# Antibody Fv edits against small ribosomal subunit protein bS16

The target was small ribosomal subunit protein bS16 from Spirochaetota.

Target sequence: MVKIRLKRFGTKKRPYYRIVVAESRNPRDGRVLDEVGLYHPIEKDPEKQIVVKEEQVREWLKRGAQPSETVKRLLNKKNITVK

Starting Fv, numbered sequentially along each chain: VH: QVQLQESGPGLVAPSQSLSITCTVSGFSLDEYMLNWVRQPPGKGLEWLGMIDLEDDATYNSALKSRLSISKDNSKSQVFLKMNSLHTDDTARYYCARLDPGISFYWGQGTTLTVSS VL: DIVLTQSPASLSASVGETVTITCRASGNIYKNLAWYQQKQGKSPQLLVYYASSLADGVPSRFSGSGSGTQYSLKINSLQPEDFGSYYCQHGLELPFTFGGGTKLEIK

In silico complex, binder last:
Amino acid sequence: MVKIRLKRFGTKKRPYYRIVVAESRNPRDGRVLDEVGLYHPIEKDPEKQIVVKEEQVREWLKRGAQPSETVKRLLNKKNITVK
Amino acid sequence: QVQLQESGPGLVAPSQSLSITCTVSGFSLDEYMLNWVRQPPGKGLEWLGMIDLEDDATYNSALKSRLSISKDNSKSQVFLKMNSLHTDDTARYYCARLDPGISFYWGQGTTLTVSS
Amino acid sequence: DIVLTQSPASLSASVGETVTITCRASGNIYKNLAWYQQKQGKSPQLLVYYASSLADGVPSRFSGSGSGTQYSLKINSLQPEDFGSYYCQHGLELPFTFGGGTKLEIK
Repeated sequence: MVKIRLKRFGTKKRPYYRIVVAESRNPRDGRVLDEVGLYHPIEKDPEKQIVVKEEQVREWLKRGAQPSETVKRLLNKKNITVK
Repeated sequence: QVQLQESGPGLVAPSQSLSITCTVSGFSLDEYMLNWVRQPPGKGLEWLGMIDLEDDATYNSALKSRLSISKDNSKSQVFLKMNSLHTDDTARYYCARLDPGISFYWGQGTTLTVSS
Repeated sequence: DIVLTQSPASLSASVGETVTITCRASGNIYKNLAWYQQKQGKSPQLLVYYASSLADGVPSRFSGSGSGTQYSLKINSLQPEDFGSYYCQHGLELPFTFGGGTKLEIK
């Protein structure tokens, strides 16, 4: 199953996430297939808060990648509608 | 306060292996990701890899077959290992903390010379 | 991989002059660009992050700008301590890559 999920990237006090496409969560094999954005939840500037590589995300969704609930919300904020 | 100190062998023969330790203080490896970067004499900066908070390591693809990054949070240490050294691996090796805004806070660096 | 092309590779200037260094990315990096200063024999030090935000303690004569694929570092009224090497670095995705550097020398 190919998923689009958040992968922790920043500090606990100022979390940053990578928006990644992955098949596995095994840290050692690093099965991140693609990186499609960044999410900085406490950032107030919308341009800095959510970065999405729109064309790449749309291609992965077309191929059947399944976004997590949080990723769905982020994509919808960027006008990439996911049911 | 925040410090990153690299230590390594200094001089190594070709075909041998490198092991460099980054010892950190003033912050926790439970909270920050660490990167390794090298700089050959008179040359630019080359990213080698990163170890994240989930212990996943990502490597420079050109060097991936020879690199291993690991850490021991209880000792506040991150390790870089590189096999099959060439003279071209002569460089100053840095560890760097990944800070907010996706920028680096650099250690002092340690020099590796690969020579017969 | 995103390639950063930095120019010029070297630059000579006098104290008091204004210089601009550029960094071009092979793809959109959405302002995820940092600038570092490296003096001879020292570690790199952060000047600018997120294209235009100055790091703490950096003099206001330094400024960063840009978006998309084109970014610049400007140094107004050069001081003797500003001579050294400058590197851009993107943080959009792994691998994090660096520009080739710009050596700024006193004329």

All structures and binding effects described here were computed rather than measured.

## The light-chain loops and their heavy-chain neighbours

In step 1, heavy-chain G101Q + light-chain L94N was predicted to weaken association greatly relative to the starting design, and was discarded. Light-chain L94 had packed against target R18 and made a backbone hydrogen bond to E35, whereas the polar N94 only grazed E35. Heavy-chain Q101 found no steady partner.

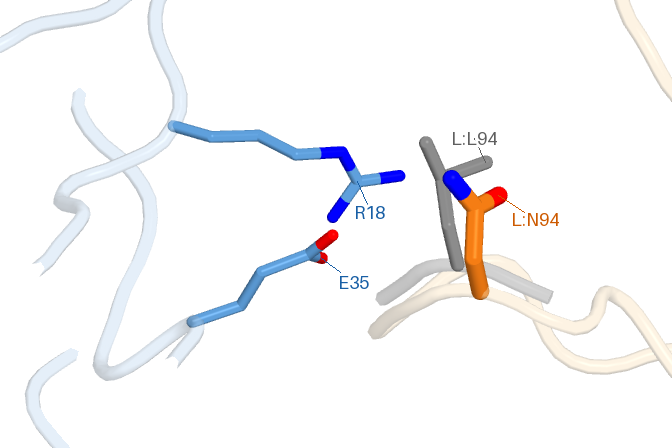
Light-chain L94N with target R18 and E35 (old side chain gray, new side chain orange, target residues blue). Each close-up shows one of several predicted models, with close polar atoms joined by dashes; the text goes by what most predictions agree on, which may be fewer bonds.

Step 2 tested heavy-chain D56I + light-chain Y30N + G91Y, which was predicted to be strongly detrimental and was dropped. The edits removed heavy-chain D56's salt bridge to target K7 and the light-chain Y30 ring that lay against V51, while adding bulk near L38. The variant could not be placed reliably, so its contacts were unknown.

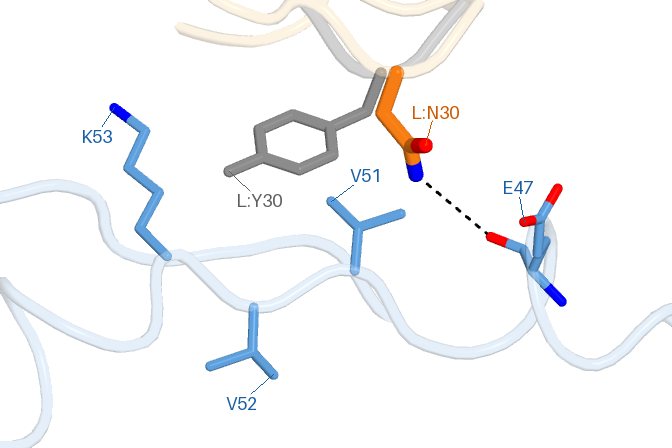
Light-chain Y30N with target E47, V51, V52 and K53.

In step 3, light-chain Y30S + E93H gave a far poorer predicted interface and was rejected. Again no dependable binding arrangement emerged. Serine lacks Y30's ring, and histidine lacks the negative charge that had paired E93 with target K53; either loss may have mattered.

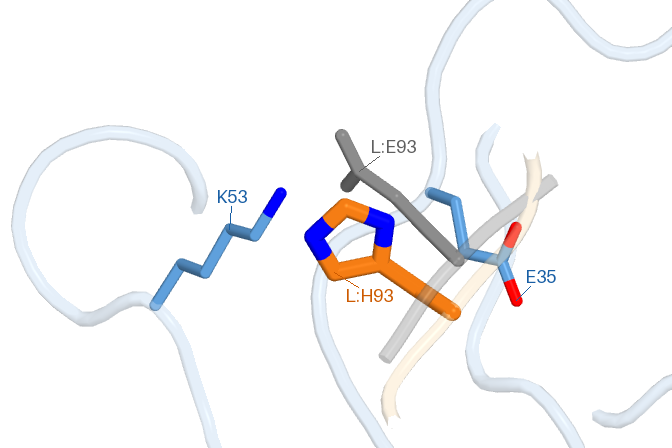
Light-chain E93H with target E35 and K53.

In step 4, heavy-chain I102R + light-chain N32V strengthened the predicted association and became the best design so far. Light-chain V32 packed against target L38, which asparagine had scarcely reached, a plausible hydrophobic gain. Light-chain Y50 and S53 gained hydrogen bonds to the target's E47 backbone and K48, respectively. Heavy-chain R102 gave up isoleucine's contact with target F9 and sat near the like-charged R14, so its contacts did not explain the improvement.

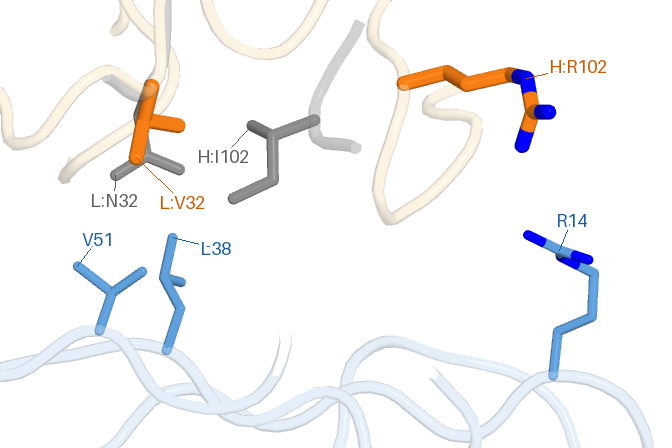
Heavy-chain I102R and light-chain N32V with target R14, L38 and V51, the old binder overlaid on the new pose.

## The heavy chain and the target's basic loop

Step 5 tested heavy-chain L53D + D99E, which was predicted to be beneficial and was carried forward. Heavy-chain L53 had only brushed target R8 and G10. D53 formed a salt bridge with R8, packed against T11 and hydrogen-bonded to the K12 backbone, as suits a small acid beside a positively charged loop. Heavy-chain E31 and Y32 also gained hydrogen bonds to target T11 and R14, respectively. Position 99 made no steady contact before or after, suggesting, without isolating it, that D53 was the main contributor.

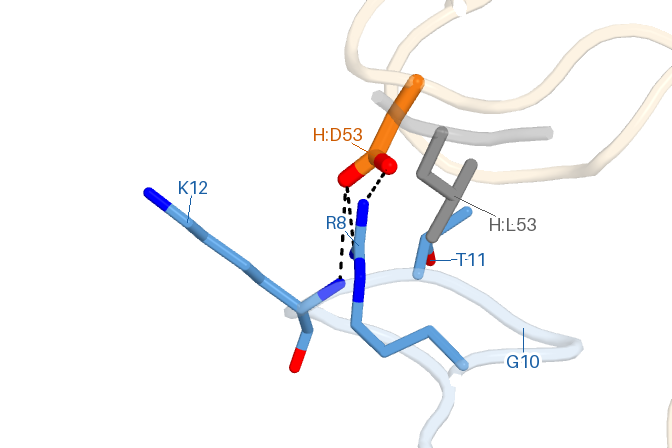
Heavy-chain L53D with target R8, G10, T11 and K12, the old binder overlaid on the new pose.

In step 6, heavy-chain D53H + G101Y + light-chain E93N gave a much worse predicted interface than the best design so far and was set aside. The salt bridges to target R8 and K53 disappeared, and the binder shifted. Heavy-chain Y101 reached target H40, K48 and E43, but apparently could not compensate.

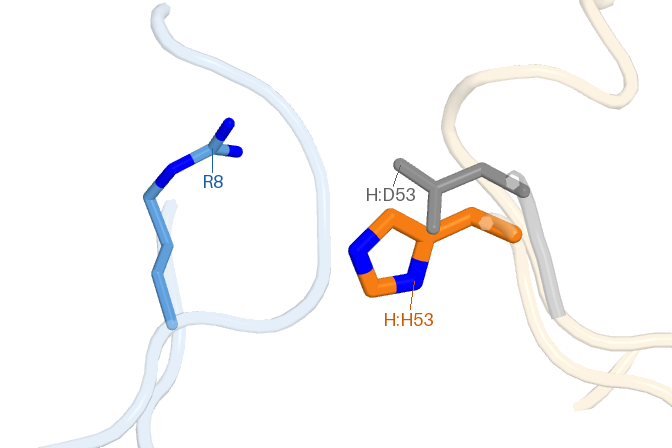
Heavy-chain D53H with target R8, the old binder overlaid on the new pose.

In step 7, heavy-chain D52E + D53Q + light-chain Y50V weakened the predicted association and was not kept. Heavy-chain E52 paired with target K7 and R18 instead of R8, while neutral Q53 traded aspartate's contacts for one hydrogen bond to the G10 backbone. Light-chain V50 still touched target K48 but, lacking tyrosine's reach and hydroxyl, lost E47.

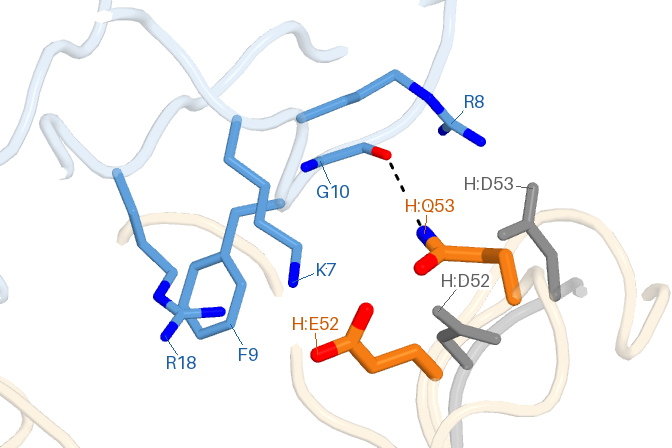
Heavy-chain D52E and D53Q with target K7, R8, F9, G10 and R18, the old binder overlaid on the new pose.

Step 8 tested heavy-chain M33A + P100G + light-chain F96W, which was predicted to be favourable and became the best design so far. Heavy-chain A33 largely relinquished target F9 and G10, and G100 loosened its contact with Y16 and H40, while the larger light-chain W96 kept an aromatic ring against F9. Heavy-chain E99 now formed a salt bridge with target R14 and a hydrogen bond to H40, although heavy-chain D52 lost its bridge to R8. The smaller residues may have let E99 settle into place, but no edit was tested alone.

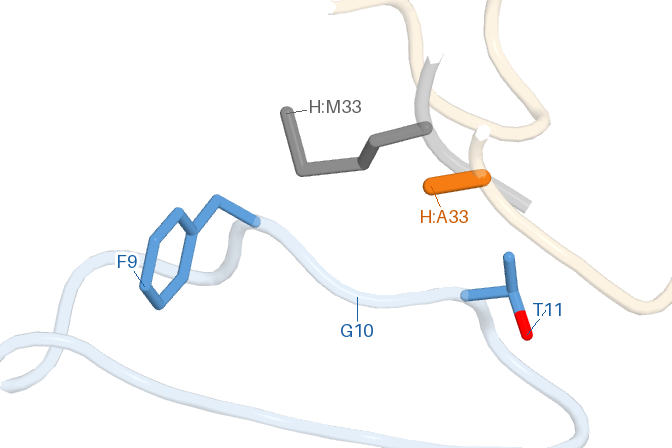
Heavy-chain M33A with target F9, G10 and T11.

In step 9, heavy-chain D53E + light-chain E93I gave a far poorer predicted interface and was discarded. Heavy-chain E53 retained the charge yet merely packed against target R8, suggesting that side-chain length mattered too. Light-chain I93 still touched target E35 but could not pair with K53, and the binder shifted.

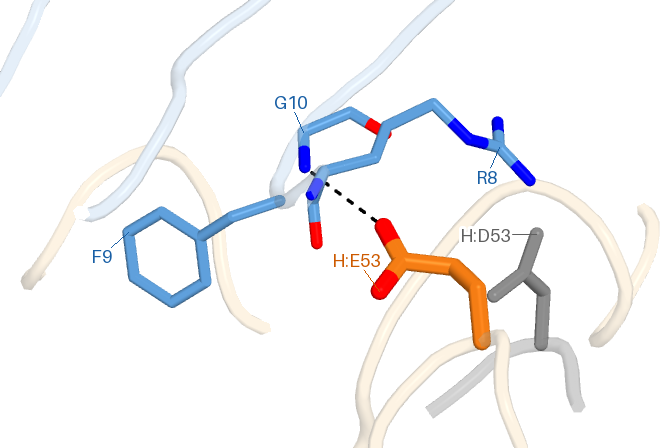
Heavy-chain D53E with target R8, F9 and G10, the old binder overlaid on the new pose.

In step 10, heavy-chain D53Y + E99D + G100I was predicted to weaken association greatly and was rejected. No reliable complex was obtained. The edits removed the acid facing target R8, shortened the one facing R14 and filled the glycine position, any of which could have disturbed the fit.

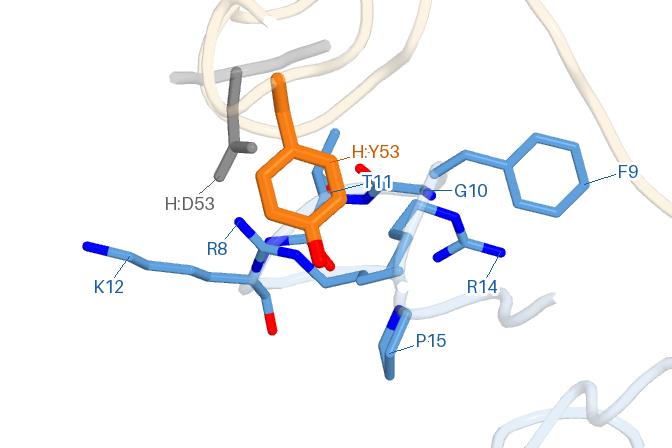
Heavy-chain D53Y with target R8, F9, G10, T11, K12, R14 and P15, the variant overlaid on the earlier design's pose.

## Around target R14 and the E47–K53 stretch

Step 11 tested heavy-chain E99Y + light-chain Y50R, which was predicted to be highly detrimental and was dropped. Heavy-chain Y99 lay against target R14 without the former salt bridge or the hydrogen bond to H40. Light-chain R50 packed on target K48 and bonded to its backbone, but lost the tyrosine's contacts with E47 and V51.

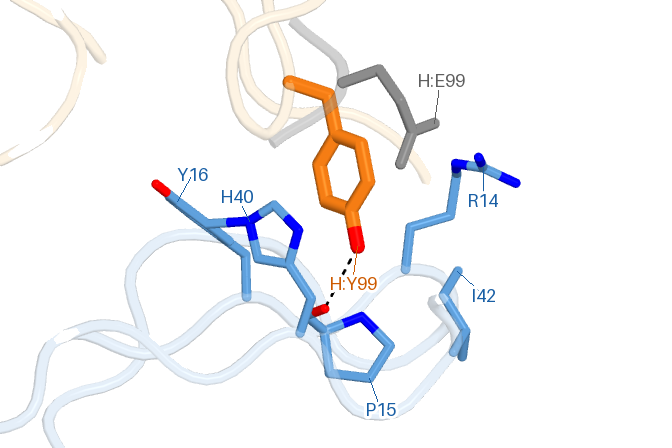
Heavy-chain E99Y with target R14, P15, Y16, H40 and I42.

In step 12, heavy-chain Y32D + light-chain Y30G gave a worse predicted interface than the best design so far and was not kept. Heavy-chain D32 added a salt bridge to target R14, but light-chain G30 had no side chain to cover V51 and K53. Heavy-chain E99 also lost its bond to target H40. These losses seemingly outweighed the new charge pair.

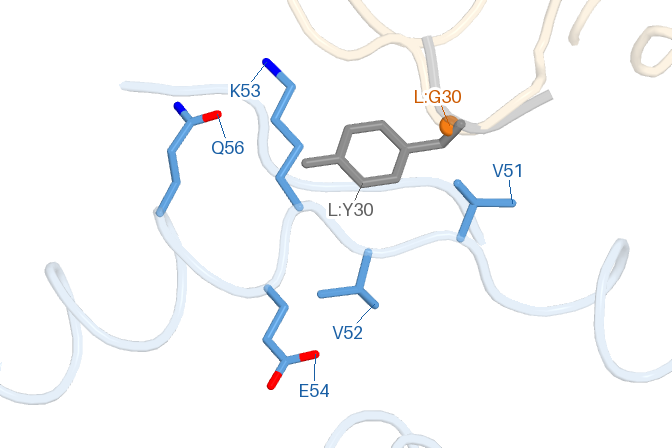
Light-chain Y30G with target V51, V52, K53, E54 and Q56.

In step 13, heavy-chain Y32P + light-chain Y50R + L92F sharply weakened the predicted association and was discarded. Heavy-chain P32 lost the tyrosine's packing on target R14, and light-chain R50 again gave up E47 and V51. Light-chain F92 extended its contacts from target K53 to L38 and V51, but the binder shifted and heavy-chain M50 left F9.

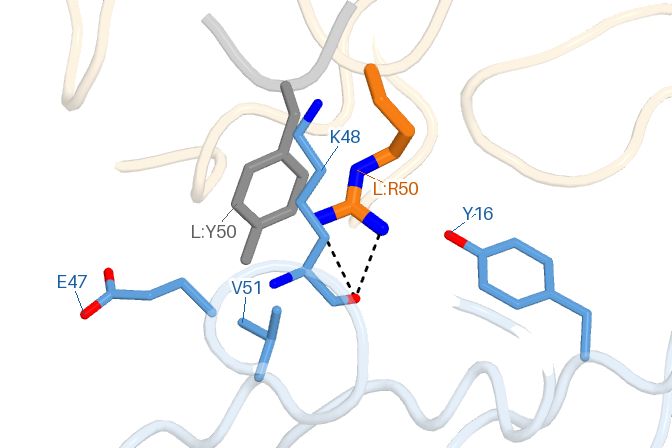
Light-chain Y50R with target Y16, E47, K48 and V51.

## Around target R8 to K13

Step 14 tested heavy-chain D53E + E99K, which was predicted to be strongly unfavourable and was rejected. In a shifted pose, heavy-chain E53 only skimmed target R8 through T11. K99 made no steady contact, consistent with placing a positive charge where an acid had paired with target R14.

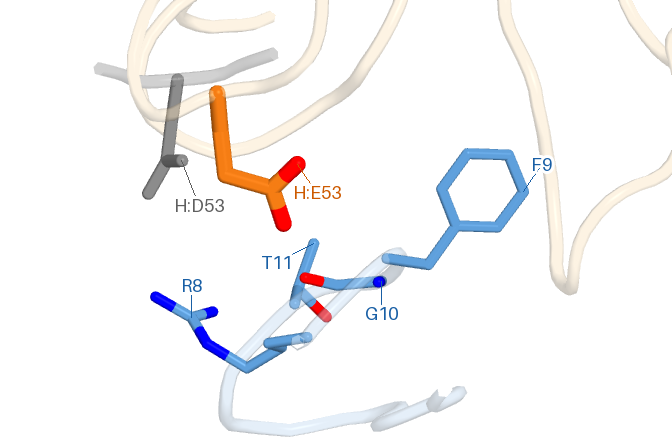
Heavy-chain D53E with target R8, F9, G10 and T11, the old binder overlaid on the new pose.

In step 15, heavy-chain D53Q + light-chain G91V gave a far worse predicted interface and was set aside. Heavy-chain Q53 contacted target F9 and its backbone in place of R8, T11 and K12, while light-chain V91 gained no firm packing. The binder shifted, and heavy-chain E54 lost its salt bridge to target K12.

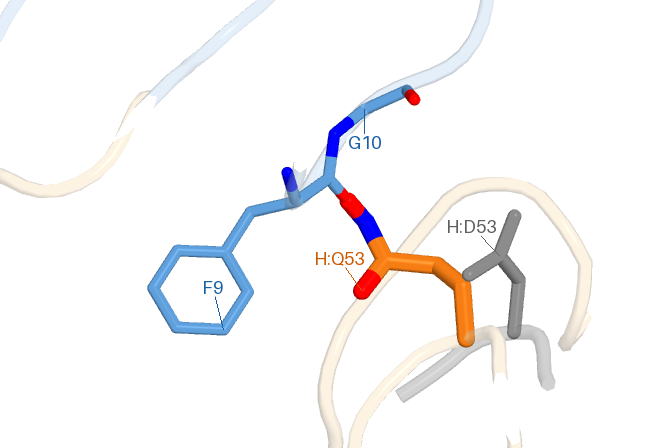
Heavy-chain D53Q with target F9 and G10, the old binder overlaid on the new pose.

## What the predictions favoured at this interface

The best design overall came from step 8 and carried heavy-chain M33A + L53D + D99E + P100G + I102R and light-chain N32V + F96W. Its interface was confidently modelled, and its predicted binding was far better than that of the starting design.

Final sequence: VH: QVQLQESGPGLVAPSQSLSITCTVSGFSLDEYALNWVRQPPGKGLEWLGMIDDEDDATYNSALKSRLSISKDNSKSQVFLKMNSLHTDDTARYYCARLEGGRSFYWGQGTTLTVSS VL: DIVLTQSPASLSASVGETVTITCRASGNIYKVLAWYQQKQGKSPQLLVYYASSLADGVPSRFSGSGSGTQYSLKINSLQPEDFGSYYCQHGLELPWTFGGGTKLEIK

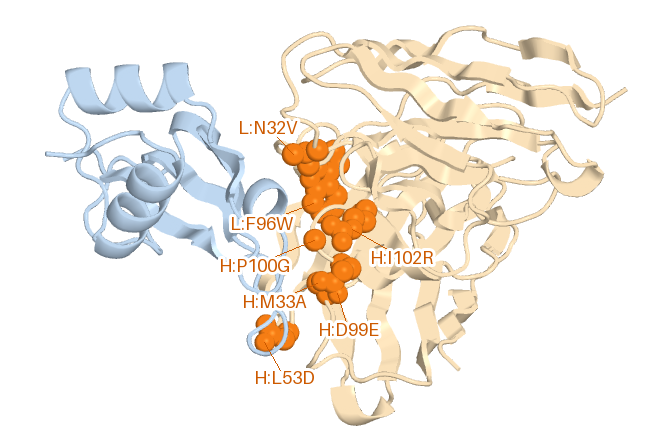
The whole final complex, with the target pale blue, the binder pale orange and side chains that differ from the start as orange spheres.

The predictions favoured well-placed acids against the target's basic residues: heavy-chain D53 and E54 at R8 and K12, heavy-chain E99 at R14, and light-chain E93 at K53. Aspartate appeared to suit heavy-chain position 53 best, since every variant replacing it fared worse, even with glutamate.

They also favoured hydrophobic and aromatic packing. Heavy-chain M50 and light-chain W96 covered target F9, and heavy-chain Y32 lay against R14. In the light chain, V32 met target L38 and V51, Y30 met V51 and K53, L94 met R18, and Y50 spanned E47, K48 and V51.

The changes to avoid, on these predictions, were removing or resizing the acids at heavy-chain 53 and 99 or light-chain 93, replacing the interface tyrosines, and enlarging light-chain G91 or heavy-chain G101. Because every step combined edits, these preferences remained inferences from recurring patterns.